Researcher: The target is a ModE family transcriptional regulator from a Thermoprotei archaeon.

Target sequence: MHVNLIVKYKVWFESEKGDFVLGPGGIELLKAIHETGSIRKACEKCGWSYKRALNYLNSLEETLGTKITVRKRGGRRGGGTVLTDEALRLVNVYSEVCRKIEEGIHEVKFKNIRGSGSHHSGESEPHRFTHL

Starting nanobody, numbered sequentially along the chain: QVQLVESGGGLVQTGDSLRLSCAASGRTSIIGVMGWFRQAPGKERELVAAIAVFSGSTYYADFAKGRFTISRDNAKNMLYLRMSSLKPEDTAVYYCAAGPFIDGYLKPSGYDYWGQGTQVTVSS

Predicted structure:
């Protein structure tokens, strides 16, 4: 058997009741909003429709009981959208968890897997996280 | 708004040690990662070391491993870089940086806030 394996993982937040709250796709959207200052540009970067993004953000705010985005007043770049402190804290926590998982995956050294116990050389890098 | 102020730079000799400090103030609760970068004349700004705010996990550039130590005092919002066994090639302006913990934290583009820098000069 000559297949190199890549370890994948997925991280998401749930409420205490077990309801979905926020996952990789939503985190990617929040990061893009931070980077671009615009929900529309973030959608273009992430492949989301604007309507989907607004519905997602509204649902997230309702579930958490706090604002996730606020409108930035006009300035050098005009108006836009910024993440709230609460949203940034969620991004930071999520990123820390993913980093720890990546470290754990890296510490588990995978060798080429052979069906009869034989060994053959192959090279793969530490695995990158997937997201949705 | 986050403000970063570096201190501790100066002129030292090869083999000396030096500790850089960075005081963070303002909206510090949004910082997910902090880092030290350096820029020598005619070169691009490069990562020296980074530290994740919540876990304390560290990352070092290859040239810094074994010689430099990044640390953070969470209560005081202070970032430190202890540099030992300094070499003339370590001569640069050293910058403190802070930002959210996103995928680009090993590059300058991943950081939103920067200090004005402190000069470190290592003579032979």
């Amino acid at each position: 058997m000559h297949v190199n394996l890549i370890v994948k993982y997925k991280v998401w937040f749930e409420s205490e009741k077990g309801d979905f709250v926020l996952g990789p796709g939503g985190i990617e959207l929040l990061k893009a909003i931070h980077e671009t200052g615009s929900i529309r540009k973030a959608c273009e970067k992430c492949g989301w429709s604007y309507k989907r993004a607004l519905n997602y953000l509204n649902s997230l705010e309702e579930t958490l009981g706090t604002k996730i985005t606020v409108r930035k007043r006009g300035g050098r770049r005009g108006g836009g959208t910024v993440l709230t402190d609460e949203a940034l804290r969620l991004v930071n926590v999520y990123s820390e968890v993913c980093r720890k998982i990546e470290e754990g995956i890296h510490e588990v050294k995978f060798k080429n897997i052979r069906g009869s116990g034989s060994h053959h050389s192959g090279e793969s890098e530490p695995h990158r996280f997937t997201h949705l | 708004q986050v403000q970063l102020v570096e201190s501790g730079g100066g002129l030292v000799q090869t083999g000396d040690s030096l500790r850089l400090s960075c005081a963070a103030s303002g909206r510090t609760s949004i910082i997910g990662v902090m880092g030290w970068f350096r820029q020598a004349p005619g070169k691009e700004r490069e990562l020296v070391a980074a530290i994740a705010v919540f876990s304390g996990s560290t990352y070092y550039a290859d040239f810094a491993k074994g010689r430099f130590t990044i640390s953070r005092d969470n209560a005081k919002n202070m970032l430190y870089l202890r540099m030992s066994s300094l070499k003339p090639e370590d001569t640069a302006v050293y910058y403190c940086a802070a930002g959210p913990f996103i995928d680009g934290y090993l590059k300058p583009s991943g950081y939103d806030y920067w200090g004005q820098g402190t000069q470190v000069t290592v003579s032979s």

Modeller: Every structure and outcome here is a computed prediction, not an assay measurement.

Researcher: The first step is Asp112Pro in the binder's CDR3, where the aspartate hydrogen-bonds to target His34. What happens?

Modeller: Computed binding goes down, so the starting design remains the parent sequence. The variant has no reliable placement on the target, but a proline side chain cannot make that hydrogen bond and may also bend the loop.

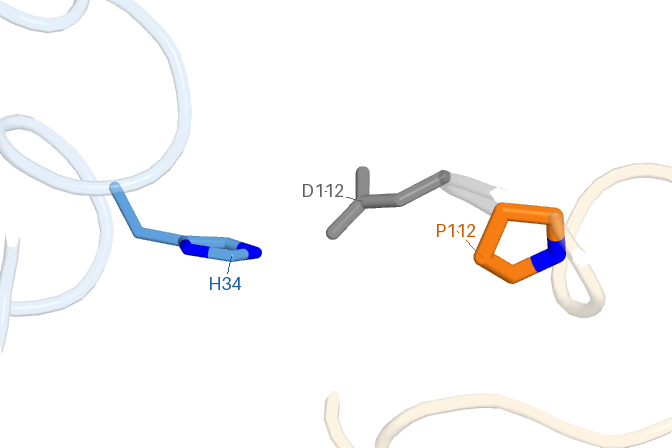
Asp112Pro near target His34, with the old side chain gray, the new one orange and the target residue blue. Dashes in these pictures mark polar contacts in a single prediction; the text follows the consensus of the predictions, so the two can differ.

Researcher: In CDR1, binder Ile30 rests against target Asp85 and Leu88, and its backbone hydrogen-bonds to Asn92. How does Ile30Leu fare?

Modeller: It ranks far lower and is dropped. Its pose is uncertain. Leucine is similarly hydrophobic but branches farther from the backbone, so shape probably matters here.

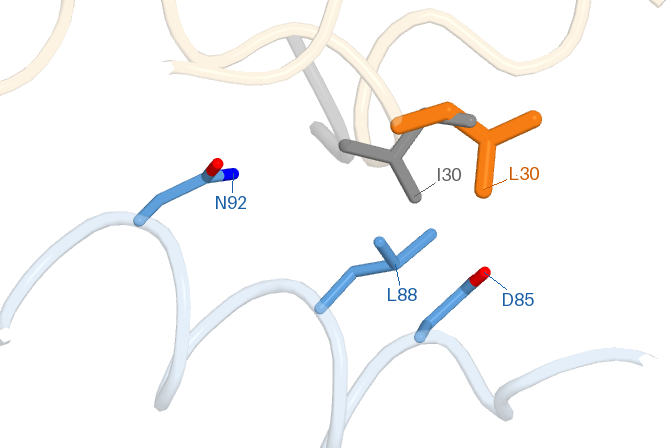
Ile30Leu with target Asp85, Leu88 and Asn92.

Researcher: What about Gly32Ser with Tyr105Lys? The CDR1 glycine grazes target Asn92 and Glu96, and the CDR3 tyrosine hydrogen-bonds to target Arg99.

Modeller: The pair is computed to be strongly unfavorable, and neither edit stays. No dependable complex emerges. Lysine might be repelled by the arginine, but its effect cannot be separated from the serine's.

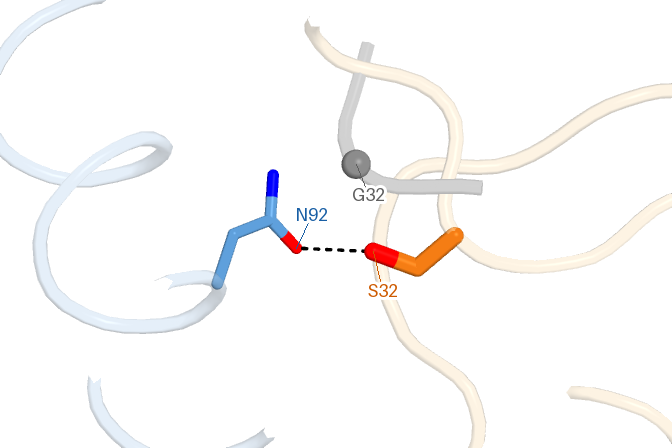
Gly32Ser beside target Asn92.

Researcher: Next come Ala52Tyr and Phe54Lys in CDR2. The alanine brushes target Glu96, while the phenylalanine lies against target Asn92 and Glu96, with a backbone hydrogen bond to the latter.

Modeller: Computed binding goes down sharply, and the parent sequence stands. The new contacts are unclear. Tyrosine may crowd the loop, or lysine may be a poor substitute for the flat ring, despite the nearby negative charge.

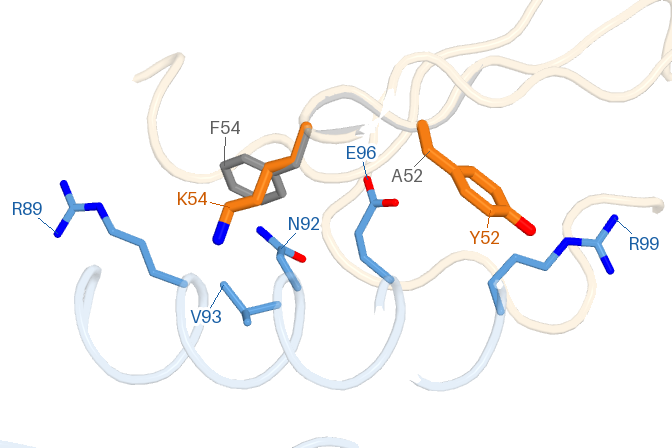
Ala52Tyr and Phe54Lys overlaid on the parent pose, with target Asn92, Glu96 and Arg99.

Researcher: And Phe101Pro? This CDR3 phenylalanine contacts target Ser95, Glu96 and Arg99, with backbone hydrogen bonds to Asn92 and Ser95.

Modeller: The variant is a much poorer predicted binder and is set aside. It cannot be placed reliably. Proline removes both the aromatic ring and the backbone NH while restricting the loop, and any of these could disrupt the fit.

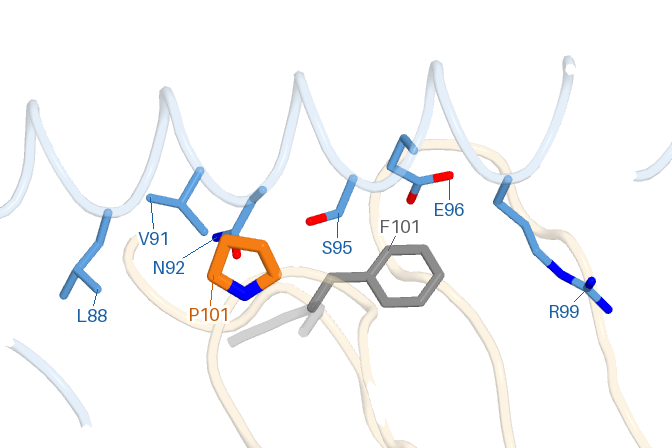
Phe101Pro overlaid on the parent pose, with target Asn92, Ser95, Glu96 and Arg99.

Researcher: What do Ser57Leu and Tyr59Trp do in CDR2? The serine only skims target Lys100 and Glu103, and the tyrosine hardly reaches target Arg99.

Modeller: Computed binding goes up greatly, and both edits enter the parent sequence. Binder Leu57 sits against target Arg99 and Glu103, and binder Trp59 also meets that arginine, though binder Phe54 loses its packing with target Asn92. The larger side chains probably turn glancing contacts into buried surface, since arginine offers a hydrocarbon stem and a flat charged group suited to aromatic rings. Neither edit can be credited alone.

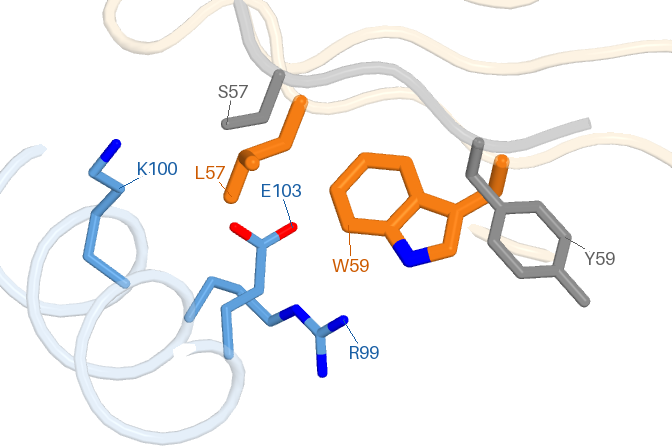
Ser57Leu and Tyr59Trp with target Arg99, Lys100 and Glu103.

Researcher: The next step pairs Ile30Gly with Leu57Ile. The isoleucine still touches target Asp85, Leu88 and Asn92, and the leucine has its new contacts with target Arg99 and Glu103.

Modeller: Together they are expected to hurt badly, so both are discarded. No trustworthy pose results. Glycine removes a packing side chain and may loosen CDR1, while isoleucine's branching may fit CDR2 less well. Either could be responsible.

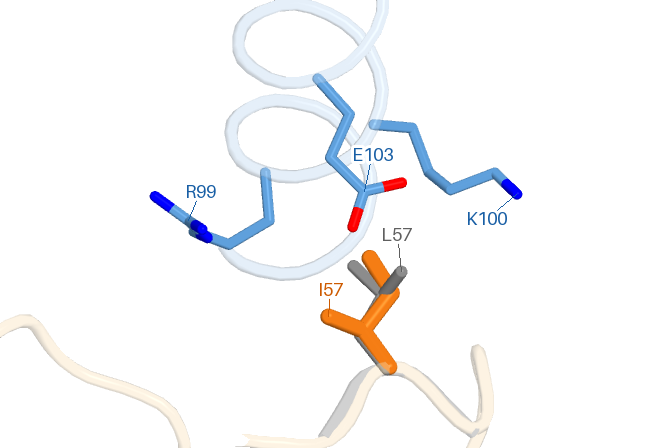
Leu57Ile overlaid on the parent pose, with target Arg99, Lys100 and Glu103.

Researcher: Binder Pro100 in CDR3 leans on target His34. What follows from Pro100Ile?

Modeller: It ranks far lower, so proline stays. The isoleucine touches target His34 and Leu88 and makes a backbone hydrogen bond to Asn92. Binder Ala52 gains packing with target Glu96, and binder Phe101 with target His34. Meanwhile, binder Ser29 switches its hydrogen bond from target Arg89 to Asp85, and binder Ile30 loses its contacts with target Asp85 and Asn92. These mixed changes do not explain so large a drop; proline's rigidity may help shape the loop.

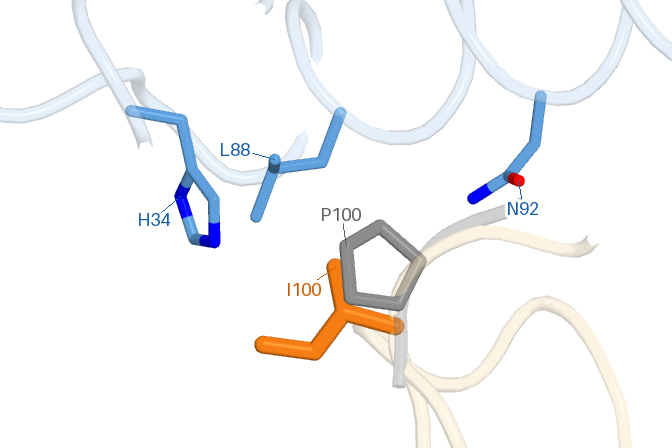
Pro100Ile with target His34, Leu88 and Asn92.

Researcher: How about Gly56Asp, at a CDR2 position with no consistent target contact?

Modeller: Computed binding goes down steeply, and glycine is retained. The pose is unresolved, and contacts offer no explanation. The loop may need a backbone conformation that glycine adopts easily, or may tolerate added charge poorly.

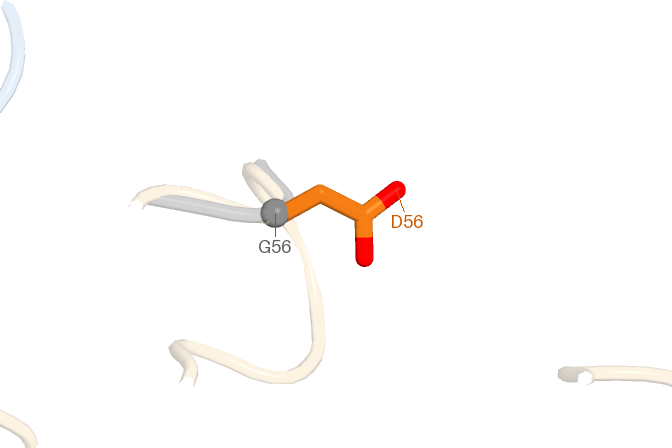
Gly56Asp overlaid on the parent pose, with no target residue close enough to draw.

Researcher: In CDR3, Ile102Val comes with Tyr105Val. The isoleucine presses against target Lys31, and the tyrosine now only grazes target Arg99.

Modeller: This is a far poorer predicted binder, leaving the parent sequence unchanged. Its placement is uncertain. Both side chains shrink, which could cost target contact or internal support for the loop.

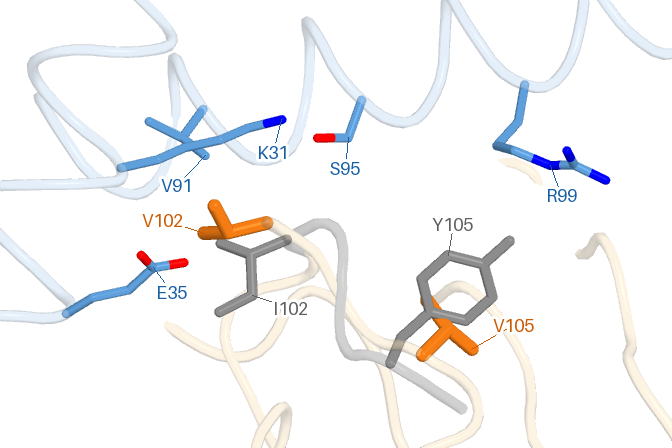
Ile102Val and Tyr105Val overlaid on the parent pose, with target Lys31, Ser95 and Arg99.

Researcher: What of Phe54Asn? The binder's phenylalanine meets target Glu96 through packing and a backbone hydrogen bond.

Modeller: The edit is computed to be highly unfavorable and is not kept. There is no reliable pose to inspect. Asparagine could still make the backbone bond, so losing the ring is the likelier cause, consistent with the earlier pair containing Phe54Lys.

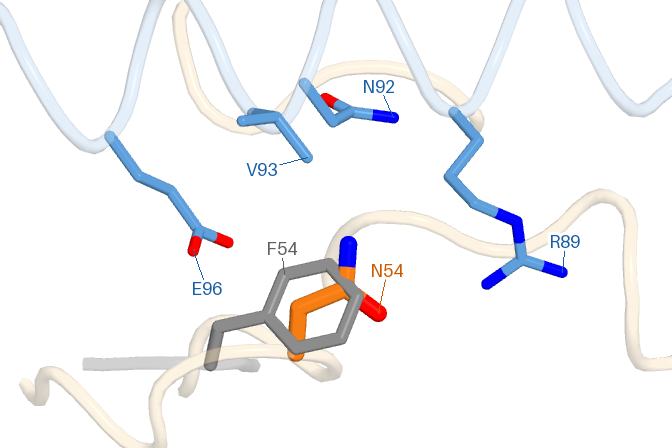
Phe54Asn with target Arg89, Asn92, Val93 and Glu96.

Researcher: And Ile30Ser, replacing the side chain against target Asp85 and Leu88, next to the backbone bond to Asn92?

Modeller: It is expected to hurt greatly, so isoleucine remains. The complex is poorly defined. Small, polar serine probably cannot cover target Leu88 well. Taken with Ile30Leu, this suggests a need for both hydrophobic bulk and a particular shape.

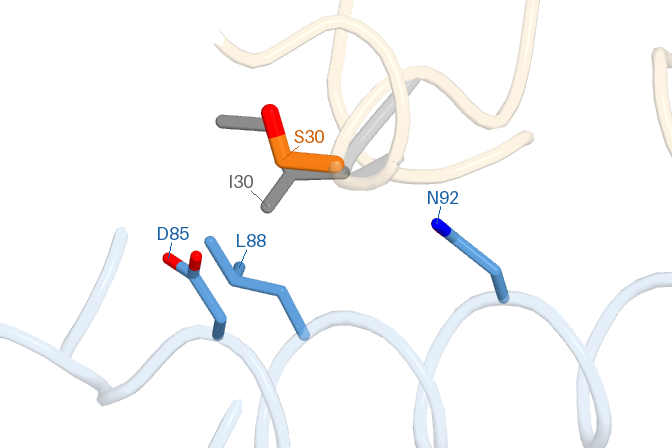
Ile30Ser overlaid on the parent pose, with target Asp85, Leu88 and Asn92.

Researcher: Binder Gly32 has only faint contact with target Asn92 and Glu96. How does Gly32Tyr compare?

Modeller: It ranks higher and joins the parent sequence. The tyrosine lies against target Leu88, Arg89 and Asn92, and the pose shifts. Binder Pro100 gains a backbone hydrogen bond to target Asn92, and binder Phe101 reaches target Lys31 and His34. In exchange, binder Ser29 loses its bond to target Arg89, and binder Ile30 releases target Asp85 and Asn92. The ring probably covers helix surface that glycine left open, though the resettled CDR3 may contribute too.

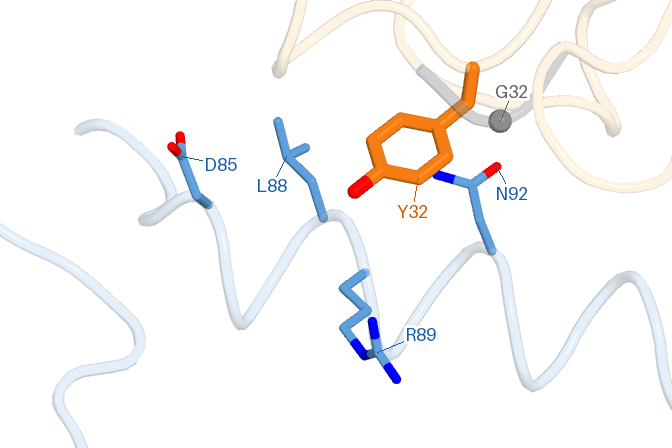
Gly32Tyr with target Asp85, Leu88, Arg89 and Asn92.

Researcher: What happens with Ile30Val and Tyr32Ala? The isoleucine now rests on target Leu88, and the tyrosine spans target Leu88, Arg89 and Asn92.

Modeller: Computed binding goes down a long way, and neither edit is carried forward. The valine just brushes target Asp85, and the alanine retains only target Asn92. Both positions lose target Leu88, so uncovering that hydrophobic patch is a plausible cause, though each edit's share is unknown.

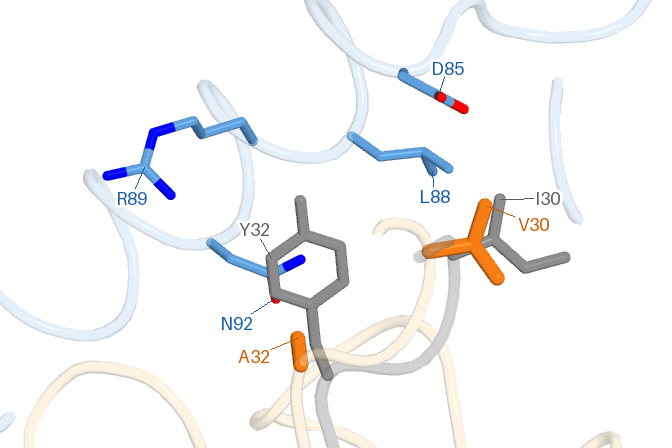
Ile30Val and Tyr32Ala with target Asp85, Leu88, Arg89 and Asn92.

Researcher: Binder Phe101 now nestles among target Lys31, His34, Leu83, Leu88 and Val91. What does Phe101Leu do?

Modeller: It gives a poorer predicted binder, so phenylalanine stays. Leucine holds on to target His34 and Val91 only. Binder Ile102 gains packing with target Asn92, but binder Ile30 loses target Leu88, and binder Asp112 loses its bond to target His34. Leucine seems too small to fill the pocket as the ring does.

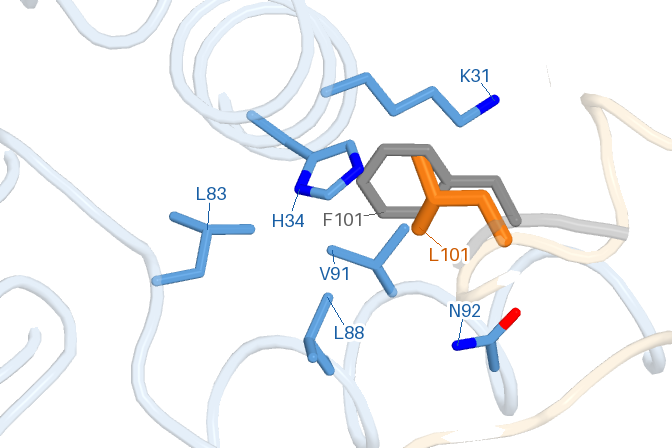
Phe101Leu with target Lys31, His34, Leu83, Leu88 and Val91.

Researcher: Which design is best overall?

Modeller: The one carrying Gly32Tyr, Ser57Leu and Tyr59Trp. It ranks far higher than the start, and its interface is predicted with confidence.

Final sequence: QVQLVESGGGLVQTGDSLRLSCAASGRTSIIYVMGWFRQAPGKERELVAAIAVFSGLTWYADFAKGRFTISRDNAKNMLYLRMSSLKPEDTAVYYCAAGPFIDGYLKPSGYDYWGQGTQVTVSS

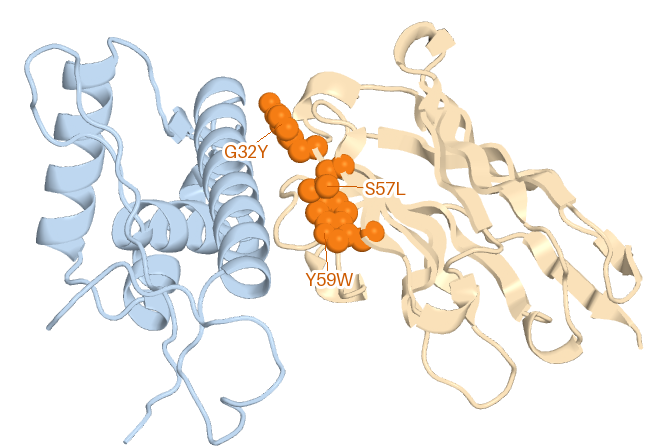
The whole final complex, with the target pale blue, the binder pale orange and the side chains that differ from the start as orange spheres.

Researcher: So what does this target want from a binder?

Modeller: The predictions favor aromatic and hydrophobic side chains against its helices. Binder Phe101 fills the pocket around target His34, Leu83 and Val91, with binder Pro100 alongside. Binder Tyr32 and Ile30 cover target Leu88, binder Ile102 lies on target Ser95 and Glu96, and binder Trp59 meets target Arg99. Binder Leu57 is favored together with Trp59, although it is not among the final contacts.

Polar partners surround this core. Binder Arg27 forms a salt bridge with target Asp85, as binder Asp103 does with target Lys31 and Arg99. Binder Ser55 and Asp112 hydrogen-bond to target Glu96 and His34 respectively, and the CDR3 backbone bonds to target Asn92.

The predictions argue against shrinking the binder's packing side chains, reshaping Ile30, making position 54 polar or putting proline at 101 or 112. They also favor keeping binder Gly56 and Pro100, probably for the loop shapes they allow.